# Reshaping a nanobody for a helix-turn-helix protein

The target is a helix-turn-helix domain-containing protein from Komagataeibacter, possibly a single domain of it: MDIKPIRNDDDLDAAIAEVGRLMELNPERGSPDGDRLEVMADLVAAYEARHYPIGLPDPIDAILYRLEEKGMSRSQLCAEAGIAQSRLSDVLNRKRGLSMGMVRSFSRVLGLPADTLVQEYPVAAE

The starting binder was a nanobody: QVQLQESGGGLVQPGGSLRLSCAASGTGARLRVAGWYRQAPGKERELVASITSLSTTKYAESVEGRFTISRDNVKNTLYLQMNSLKPEDTAMYYCRDNRGFSWGQGTQVTVSS

Predicted starting complex, target first:
């Protein structure tokens, strides 16, 4: 397959299939197939970034995921972070944004990167 | 430069389970297109499972239904959950991303009674 721009989702699907095929060949880095894998994967990533943005996880989703992964209750998070349960509930339900104090506490308690927690994310409209 | 480190291998009885981890670190390291490969003694490395896009995973026929590949974007870590392990799954397991960096040391999985 020649290397072409990905213009639509059908092109994307074909490119993903080609990436999968190339991965099965397990090509050496710098070989023709290895170079093709790198380029095709980059084209897929570029299209996905424009049409299906990939970035750091949503901050609220990251918090909820880490609580589940650690088996930590919301009450335990409140106790360890020193915040009221109603404040945590408002934040997790996207009624209020994370404060910088919460960013620091959650980064420490949950081991989440601060750059994930400081992202802008949807909060309820006023 | 991206660095990949595999862990989680070990000795397990047939029918057992293991979960492998592949942590990515280094400048600009984001695991997007990546996979798990394995190499049994005297055999060539083979792709076992891969993530080829945001939502597409693929598995070798020999492990489908038993193994699950996943990615933790927060930890920038690729996982391979291996269930119902068989002696033929015995191999050194390696992770790799689409850039094909040199193979690391891998993590040994041994399935024996």
């Amino acid at each position: 397959m020649d290397i072409k721009p990905i213009r639509n989702d059908d092109d994307l699907d074909a490119a993903i299939a080609e990436v999968g095929r190339l991965m099965e060949l397990n090509p050496e880095r710098g070989s023709p197939d290895g170079d093709r894998l790198e380029v095709m994967a980059d084209l897929v990533a570029a299209y996905e970034a424009r049409h299906y943005p990939i970035g750091l996880p949503d901050p609220i989703d990251a918090i909820l995921y880490r609580l589940e992964e650690k088996g930590m209750s919301r009450s335990q998070l409140c106790a360890e972070a020193g915040i009221a349960q109603s404040r945590l509930s408002d934040v997790l339900n996207r009624k209020r944004g994370l404060s910088m104090g919460m960013v620091r506490s959650f980064s420490r308690v949950l081991g989440l990167p601060a750059d994930t927690l400081v992202q802008e994310y949807p909060v309820a409209a006023e | 430069q991206v660095q990949l480190q595999e862990s989680g291998g070990g000795l397990v009885q047939p029918g057992g389970s293991l979960r492998l981890s592949c942590a990515a670190s280094g400048t600009g390291a984001r695991l997007r297109v990546a996979g798990w490969y394995r190499q049994a003694p005297g055999k060539e490395r083979e792709l076992v499972a891969s993530i080829t896009s945001l939502s597409t995973t693929k598995y070798a026929e020999s492990v489908e239904g038993r193994f699950t590949i996943s990615r933790d974007n927060v930890k920038n870590t690729l996982y391979l959950q291996m269930n119902s392990l068989k002696p033929e799954d015995t191999a050194m397991y390696y992770c790799r991303d689409n850039r094909g960096f040199s193979w690391g040391q891998g993590t040994q999985v041994t399935v024996s009674s």

The site spans the target's helical stretches from I16 to E24 and from G34 to E48, the loop between them, and a few residues beyond. Numbering is sequential along each chain and follows no antibody scheme. All structures and effects on binding here were computed, not measured.

## T to A at position 52, S to L at position 53

The starting nanobody had no reliable placement on the target, so its CDR2 residues T52 and S53 had no known contacts. Replacing both hydroxyl side chains with hydrocarbons was predicted to make it bind worse. This candidate was also unplaced, leaving the cause unclear.

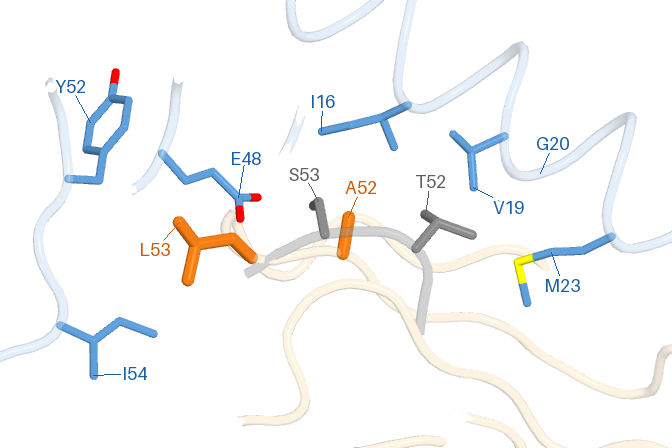
Binder T52A and S53L near target I16, V19, G20, M23 and E48, with old side chains gray, new ones orange and target residues blue. Here and below, any dashes link polar atoms that lie close in one sampled model; the description keeps to bonds found in a majority of the models.

## S to D at position 55, G to D at position 100, F to Y at position 101

These substitutions added two acids and a hydroxyl across CDR2 and CDR3, at positions without established partners. The candidate was predicted to bind worse than the start, and no dependable pose emerged to explain why.

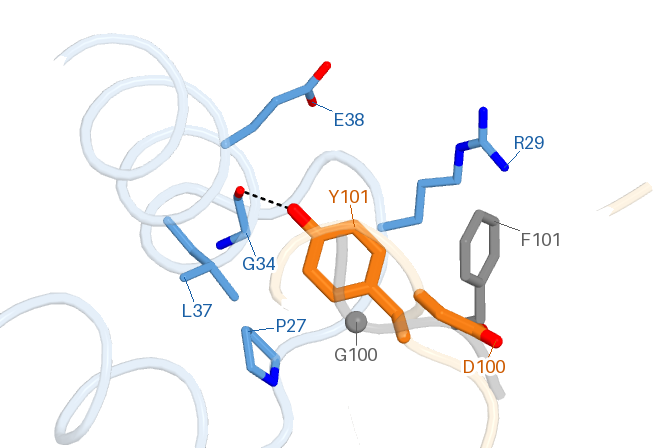
Binder G100D and F101Y near target R29, L37 and E38, with the old binder laid onto the new pose.

## F to Y at position 101

Here the still unplaced F101 gained a hydroxyl on its own. Predicted binding stayed about the same, and the pose remained uncertain.

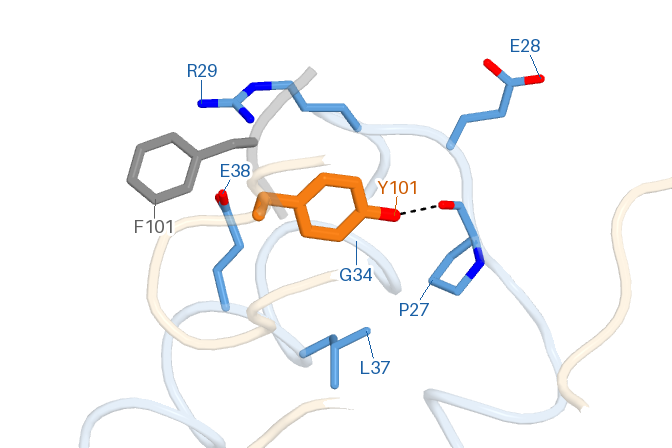
Binder F101Y near target E28, R29, G34, L37 and E38, with the old binder overlaid on the new pose.

## N to F at position 98

In CDR3, N98 had no assignable contacts when its amide gave way to an aromatic ring. The result was predicted to bind worse, again without a trustworthy pose to interpret.

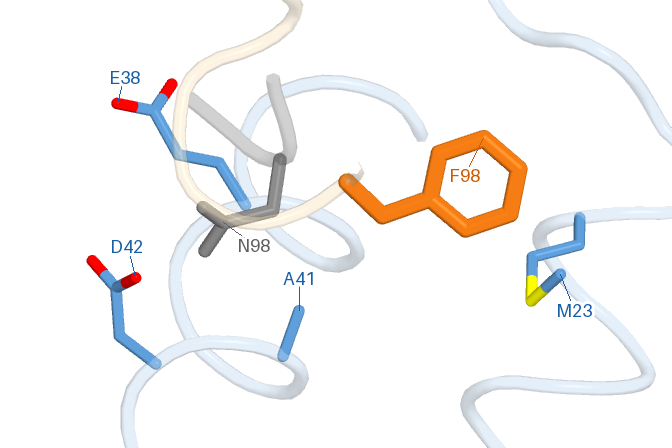
Binder N98F near target M23, E38, A41 and D42.

## K to N at position 58

This substitution removed a positive charge from CDR2, where K58 had no known partner. Predicted binding hardly changed and no pose settled, so the start remained the running best.

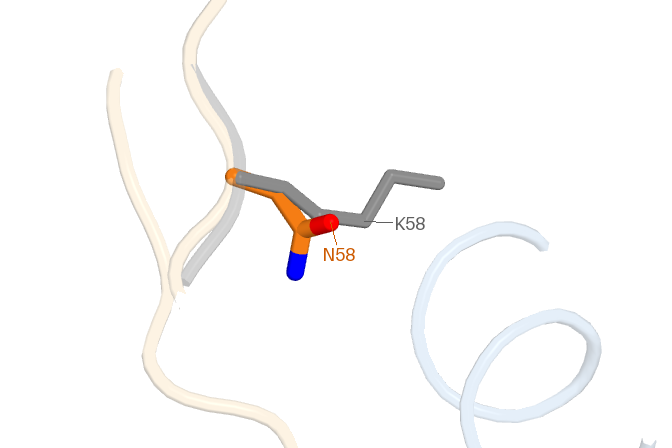
Binder K58N, with the old binder laid onto the new pose and no target residue close enough to draw.

## G to E at position 100

The flexible G100 of CDR3, likewise without defined contacts, became a long acidic residue. This candidate was predicted to bind better and became the running best.

The nanobody now had a credible pose, with E100 making a backbone hydrogen bond to target R29. That bond does not require glutamate, so the benefit may have come from stiffening the loop or placing an acid near the arginine.

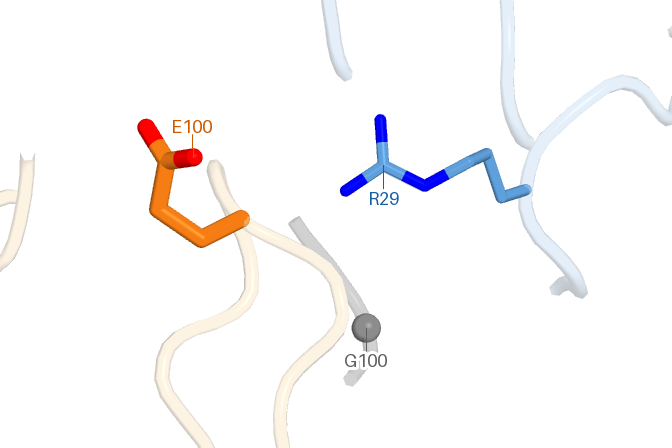
Binder G100E beside target R29, with the old binder superposed on the new pose.

## S to T at position 50

Binder S50 rested against target M23. With one added methyl group, the candidate was predicted to bind far worse and lost its defined pose. Branching so near the backbone may fit poorly here, though the contacts do not account for so large an effect.

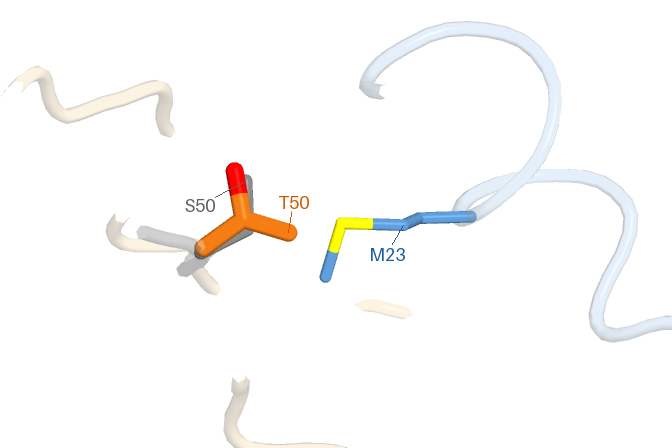
Binder S50T beside target M23, with the variant laid onto the earlier pose.

## L to A at position 54

Binder L54 lay against target E48 and Y52 and made a backbone hydrogen bond to E48. The shortened version was predicted to bind worse and could not be placed reliably. Alanine probably offered too little surface to support this edge of the interface.

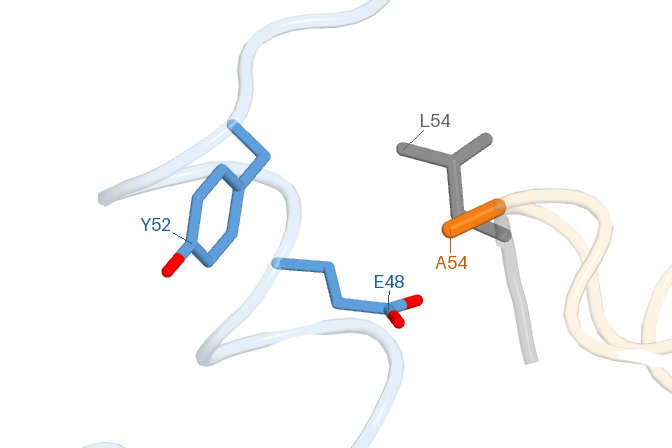
Binder L54A near target E48 and Y52, with the variant overlaid on the earlier pose.

## V to F at position 33, T to Y at position 57

V33 in CDR1 touched target M23, while T57 in CDR2 had no consistent partner. With both made aromatic, the nanobody was predicted to bind better, and the pair joined the running best.

F33 reached target A41, V44 and A45, while binder S50 and T52 loosened their contacts with M23 and V19. Y57 found no lasting partner. A ring lying across small nonpolar helix residues is the likelier explanation, but neither substitution was tested alone here.

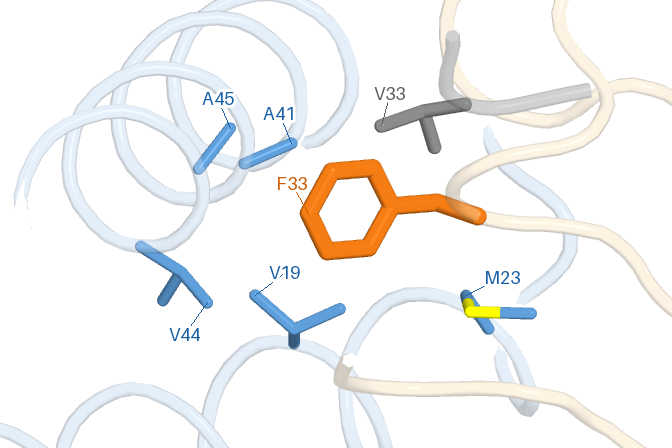
Binder V33F among target V19, M23, A41, V44 and A45.

## L to Y at position 54, F to N at position 101

Binder L54 now leaned on target E48 and I54, keeping its backbone bond. F101 nestled among target E28, R29, G34, L37 and E38. Changing both gave a candidate predicted to bind far worse, with no dependable pose. Asparagine could hardly fill the ring's space, although the bulkier Y54 may have contributed.

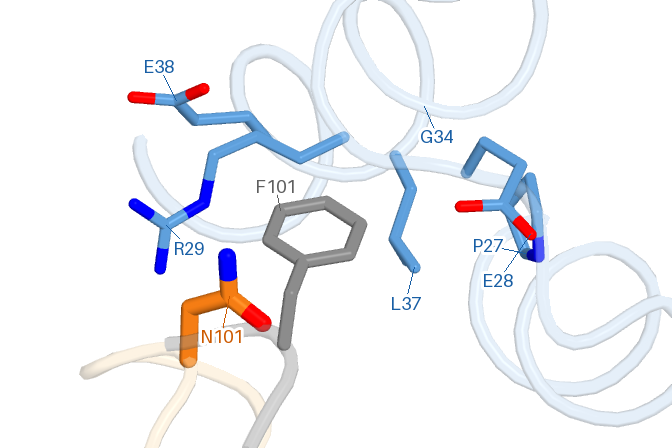
Binder F101N near target E28, R29, G34, L37 and E38.

## F to R at position 101

This time only F101 changed, from that same seat between the target's loop and helix. The arginine candidate was predicted to bind far worse, and its pose dissolved. Despite the neighboring glutamates, this spot seems to suit a nonpolar ring, and target R29 could repel another positive charge.

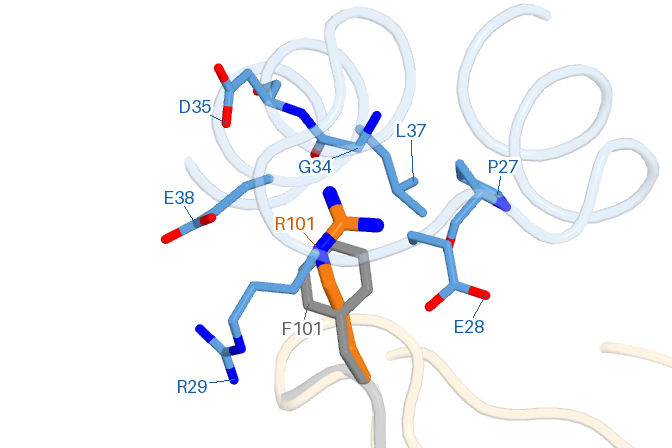
Binder F101R near target E28, R29, L37 and E38, with the variant laid onto the earlier pose.

## F to K at position 33, I to A at position 51

Binder F33 covered target A41, V44 and A45, whereas I51 only grazed M23. Predicted binding was far worse after the double substitution, and no reliable placement survived. A charge on that nonpolar patch is a plausible cause, but shrinking I51 could also have unsettled CDR2.

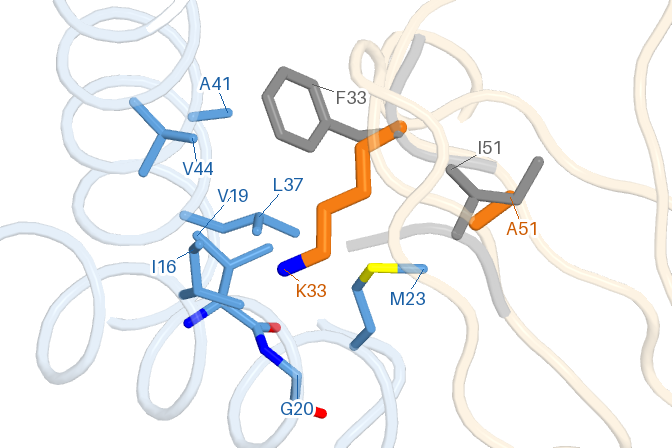
Binder F33K and I51A near target V19, M23, A41 and V44, with the variant overlaid on the earlier pose.

## T to V at position 52

Binder T52 brushed target I16, V19, G20, M23 and V44. Exchanging its hydroxyl for a methyl produced a candidate predicted to bind better, and it became the running best.

V52 settled against I16, V19 and G20, probably because it kept threonine's shape without bringing a polar group to an oily surface. Nearby, binder F33 traded target A45 for V19, and S53 left I16 and hydrogen-bonded to E48 as L54 lost its backbone bond there.

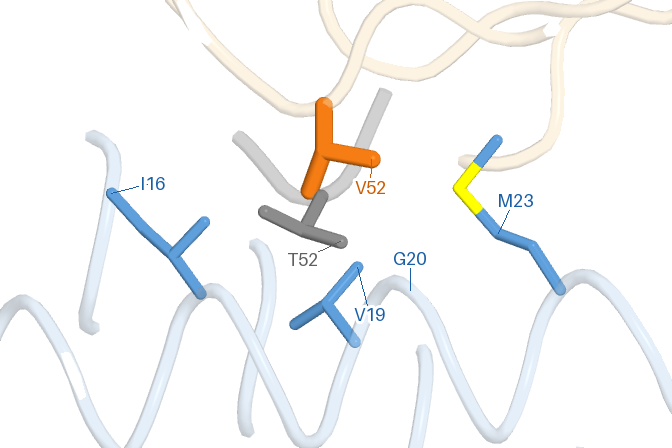
Binder T52V against target I16, V19, G20 and M23.

## R to Y at position 32

R32 in CDR1 lay on target A45 and formed a salt bridge with E48. With tyrosine there, the nanobody was predicted to bind worse.

Y32 touched target I54 instead, and binder R99 lost its salt bridge to E38. New contacts from binder V74 to target A62 and R66 apparently did not make up for the two lost charge pairs.

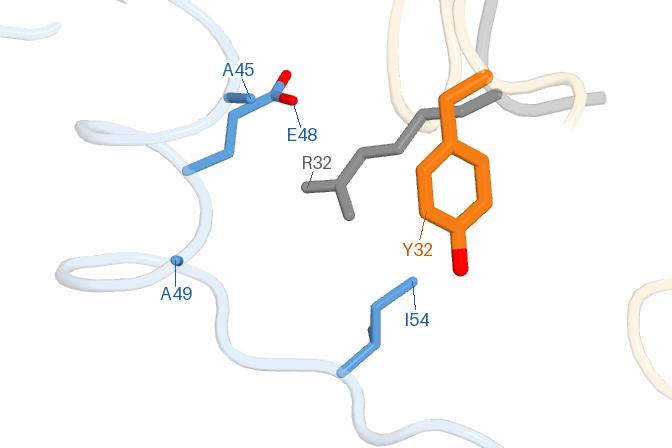
Binder R32Y near target A45, E48, A49 and I54.

## G to K at position 28, R to H at position 32, R to L at position 96

Binder G28 skimmed target P113, R32 paired with E48, and R96 hydrogen-bonded to N26 and the backbone of P27. The triple candidate was predicted to bind far worse.

K28 had no stable partner, H32 kept only the A45 contact, and L96 scarcely reached N26. The bonds from binder S53 to E48 and R99 to E38 also vanished. Losing so many polar links probably outweighed some added packing, though no single substitution can be blamed.

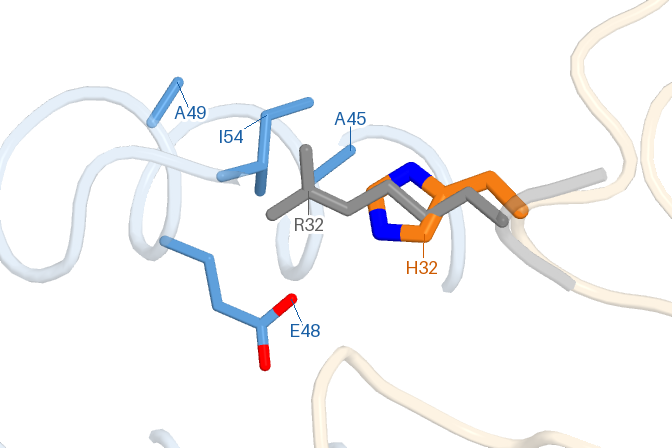
Binder R32H near target A45, E48, A49 and I54.

## R to Y at position 32, S to L at position 50, S to G at position 53

Binder R32 and S53 both bonded to target E48, R32 also touched A45, and S50 was only just in reach of M23. Together, these substitutions were predicted to make the nanobody bind better, and all three were carried forward.

Y32 now rested on A45 and hydrogen-bonded to E48, which G53 merely grazed. L50 pressed against M23, as did F33, while binder L47 let go of it. Binder Y37 gained a hydrogen bond to target N26. Since Y32 alone had been unfavorable, context mattered: glycine may have made room near E48 while leucine improved the packing around M23.

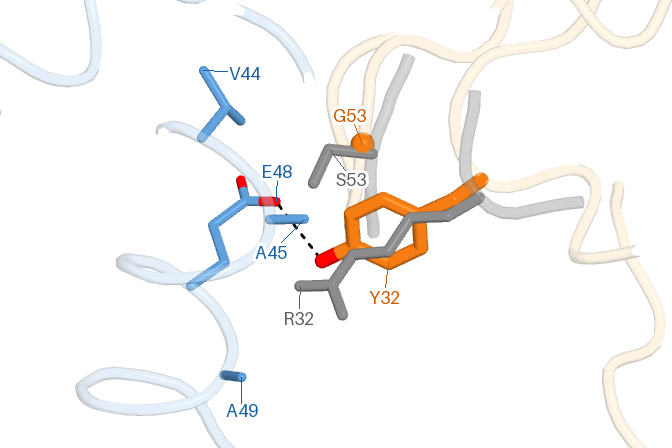
Binder R32Y and S53G near target V44, A45, E48 and A49.

## F to V at position 33, L to S at position 50, V to T at position 52

Binder F33, L50 and V52 all met target M23, and between them also covered I16, V19, G20, A41, V44 and A45. Restoring their starting residues gave a candidate predicted to bind far worse.

V33 no longer reached V44 or A45, T52 lost G20 and M23, and the bond from binder Y37 to N26 disappeared. Although S50 still touched M23, the smaller or more polar side chains probably covered the patch less well.

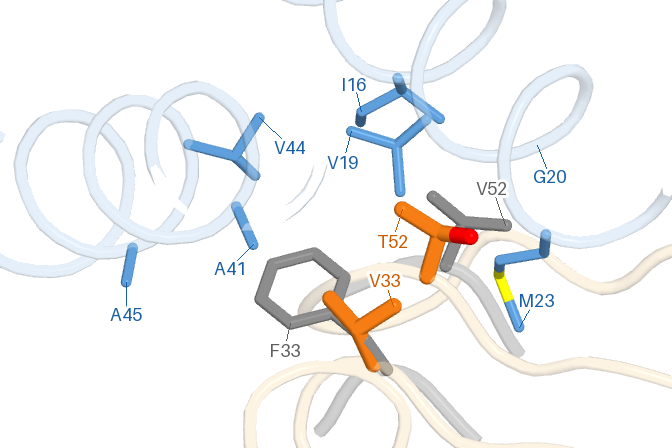
Binder F33V and V52T near target I16, V19, M23, A41 and V44.

## F to V at position 33, G to H at position 53

Binder F33 spanned target V19, M23, A41, V44 and A45, while G53 sat lightly beside E48. After both were replaced, predicted binding was far worse.

The pose shifted. H53 packed against E48 and hydrogen-bonded to it, but V33 kept only M23 and A41, and binder Y37 lost N26. The smaller residue at 33, crowding at 53, or both could be responsible.

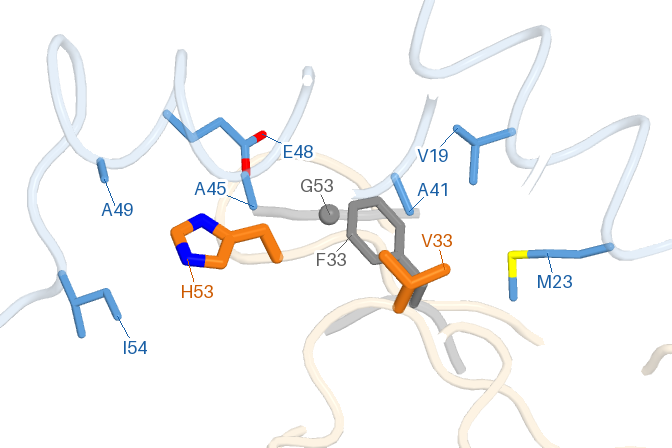
Binder F33V and G53H near target V19, M23, A41, A45 and E48.

## The final design and what this target wants

The best design overall carried Y32, F33, L50, V52, G53, Y57 and E100. It had a confidently modelled interface and was predicted to bind far better than the start: QVQLQESGGGLVQPGGSLRLSCAASGTGARLYFAGWYRQAPGKERELVALIVGLSTYKYAESVEGRFTISRDNVKNTLYLQMNSLKPEDTAMYYCRDNREFSWGQGTQVTVSS

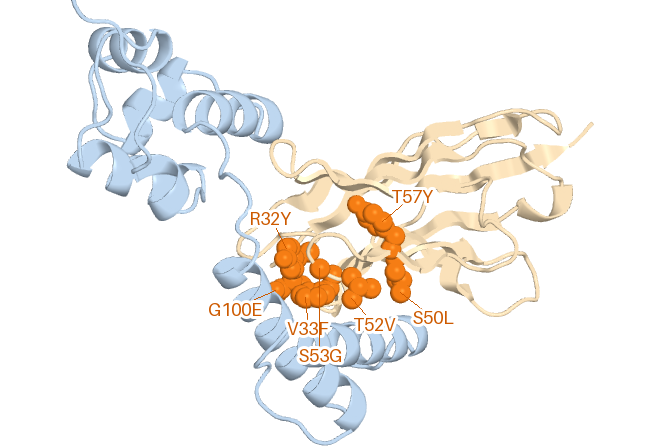
The final complex, with the target pale blue, the binder pale orange and side chains that differ from the start shown as orange spheres.

The predictions favor nonpolar cover for the target's helical face around V19, M23, A41 and V44, supplied by an aromatic ring at binder position 33, leucine at 50 and valine at 52. They also favor a second ring, binder F101, between target R29 and L37.

Polar links surround that core in the model. Target E48 bonds to binder Y32, favored in the company of L50 and G53, and to the backbone of L54, whose side chain also packs there. Target N26 bonds to binder Y37 and R96, and target R29 to the backbone of E100. Binder R99 forms salt bridges with target E38 and D42, and K58 with E24.

The predictions argue against arginine at binder position 101, threonine at 50 or 52, and alanine at 54. Combinations that shrank or charged position 33, or removed R96, were also predicted to bind far worse.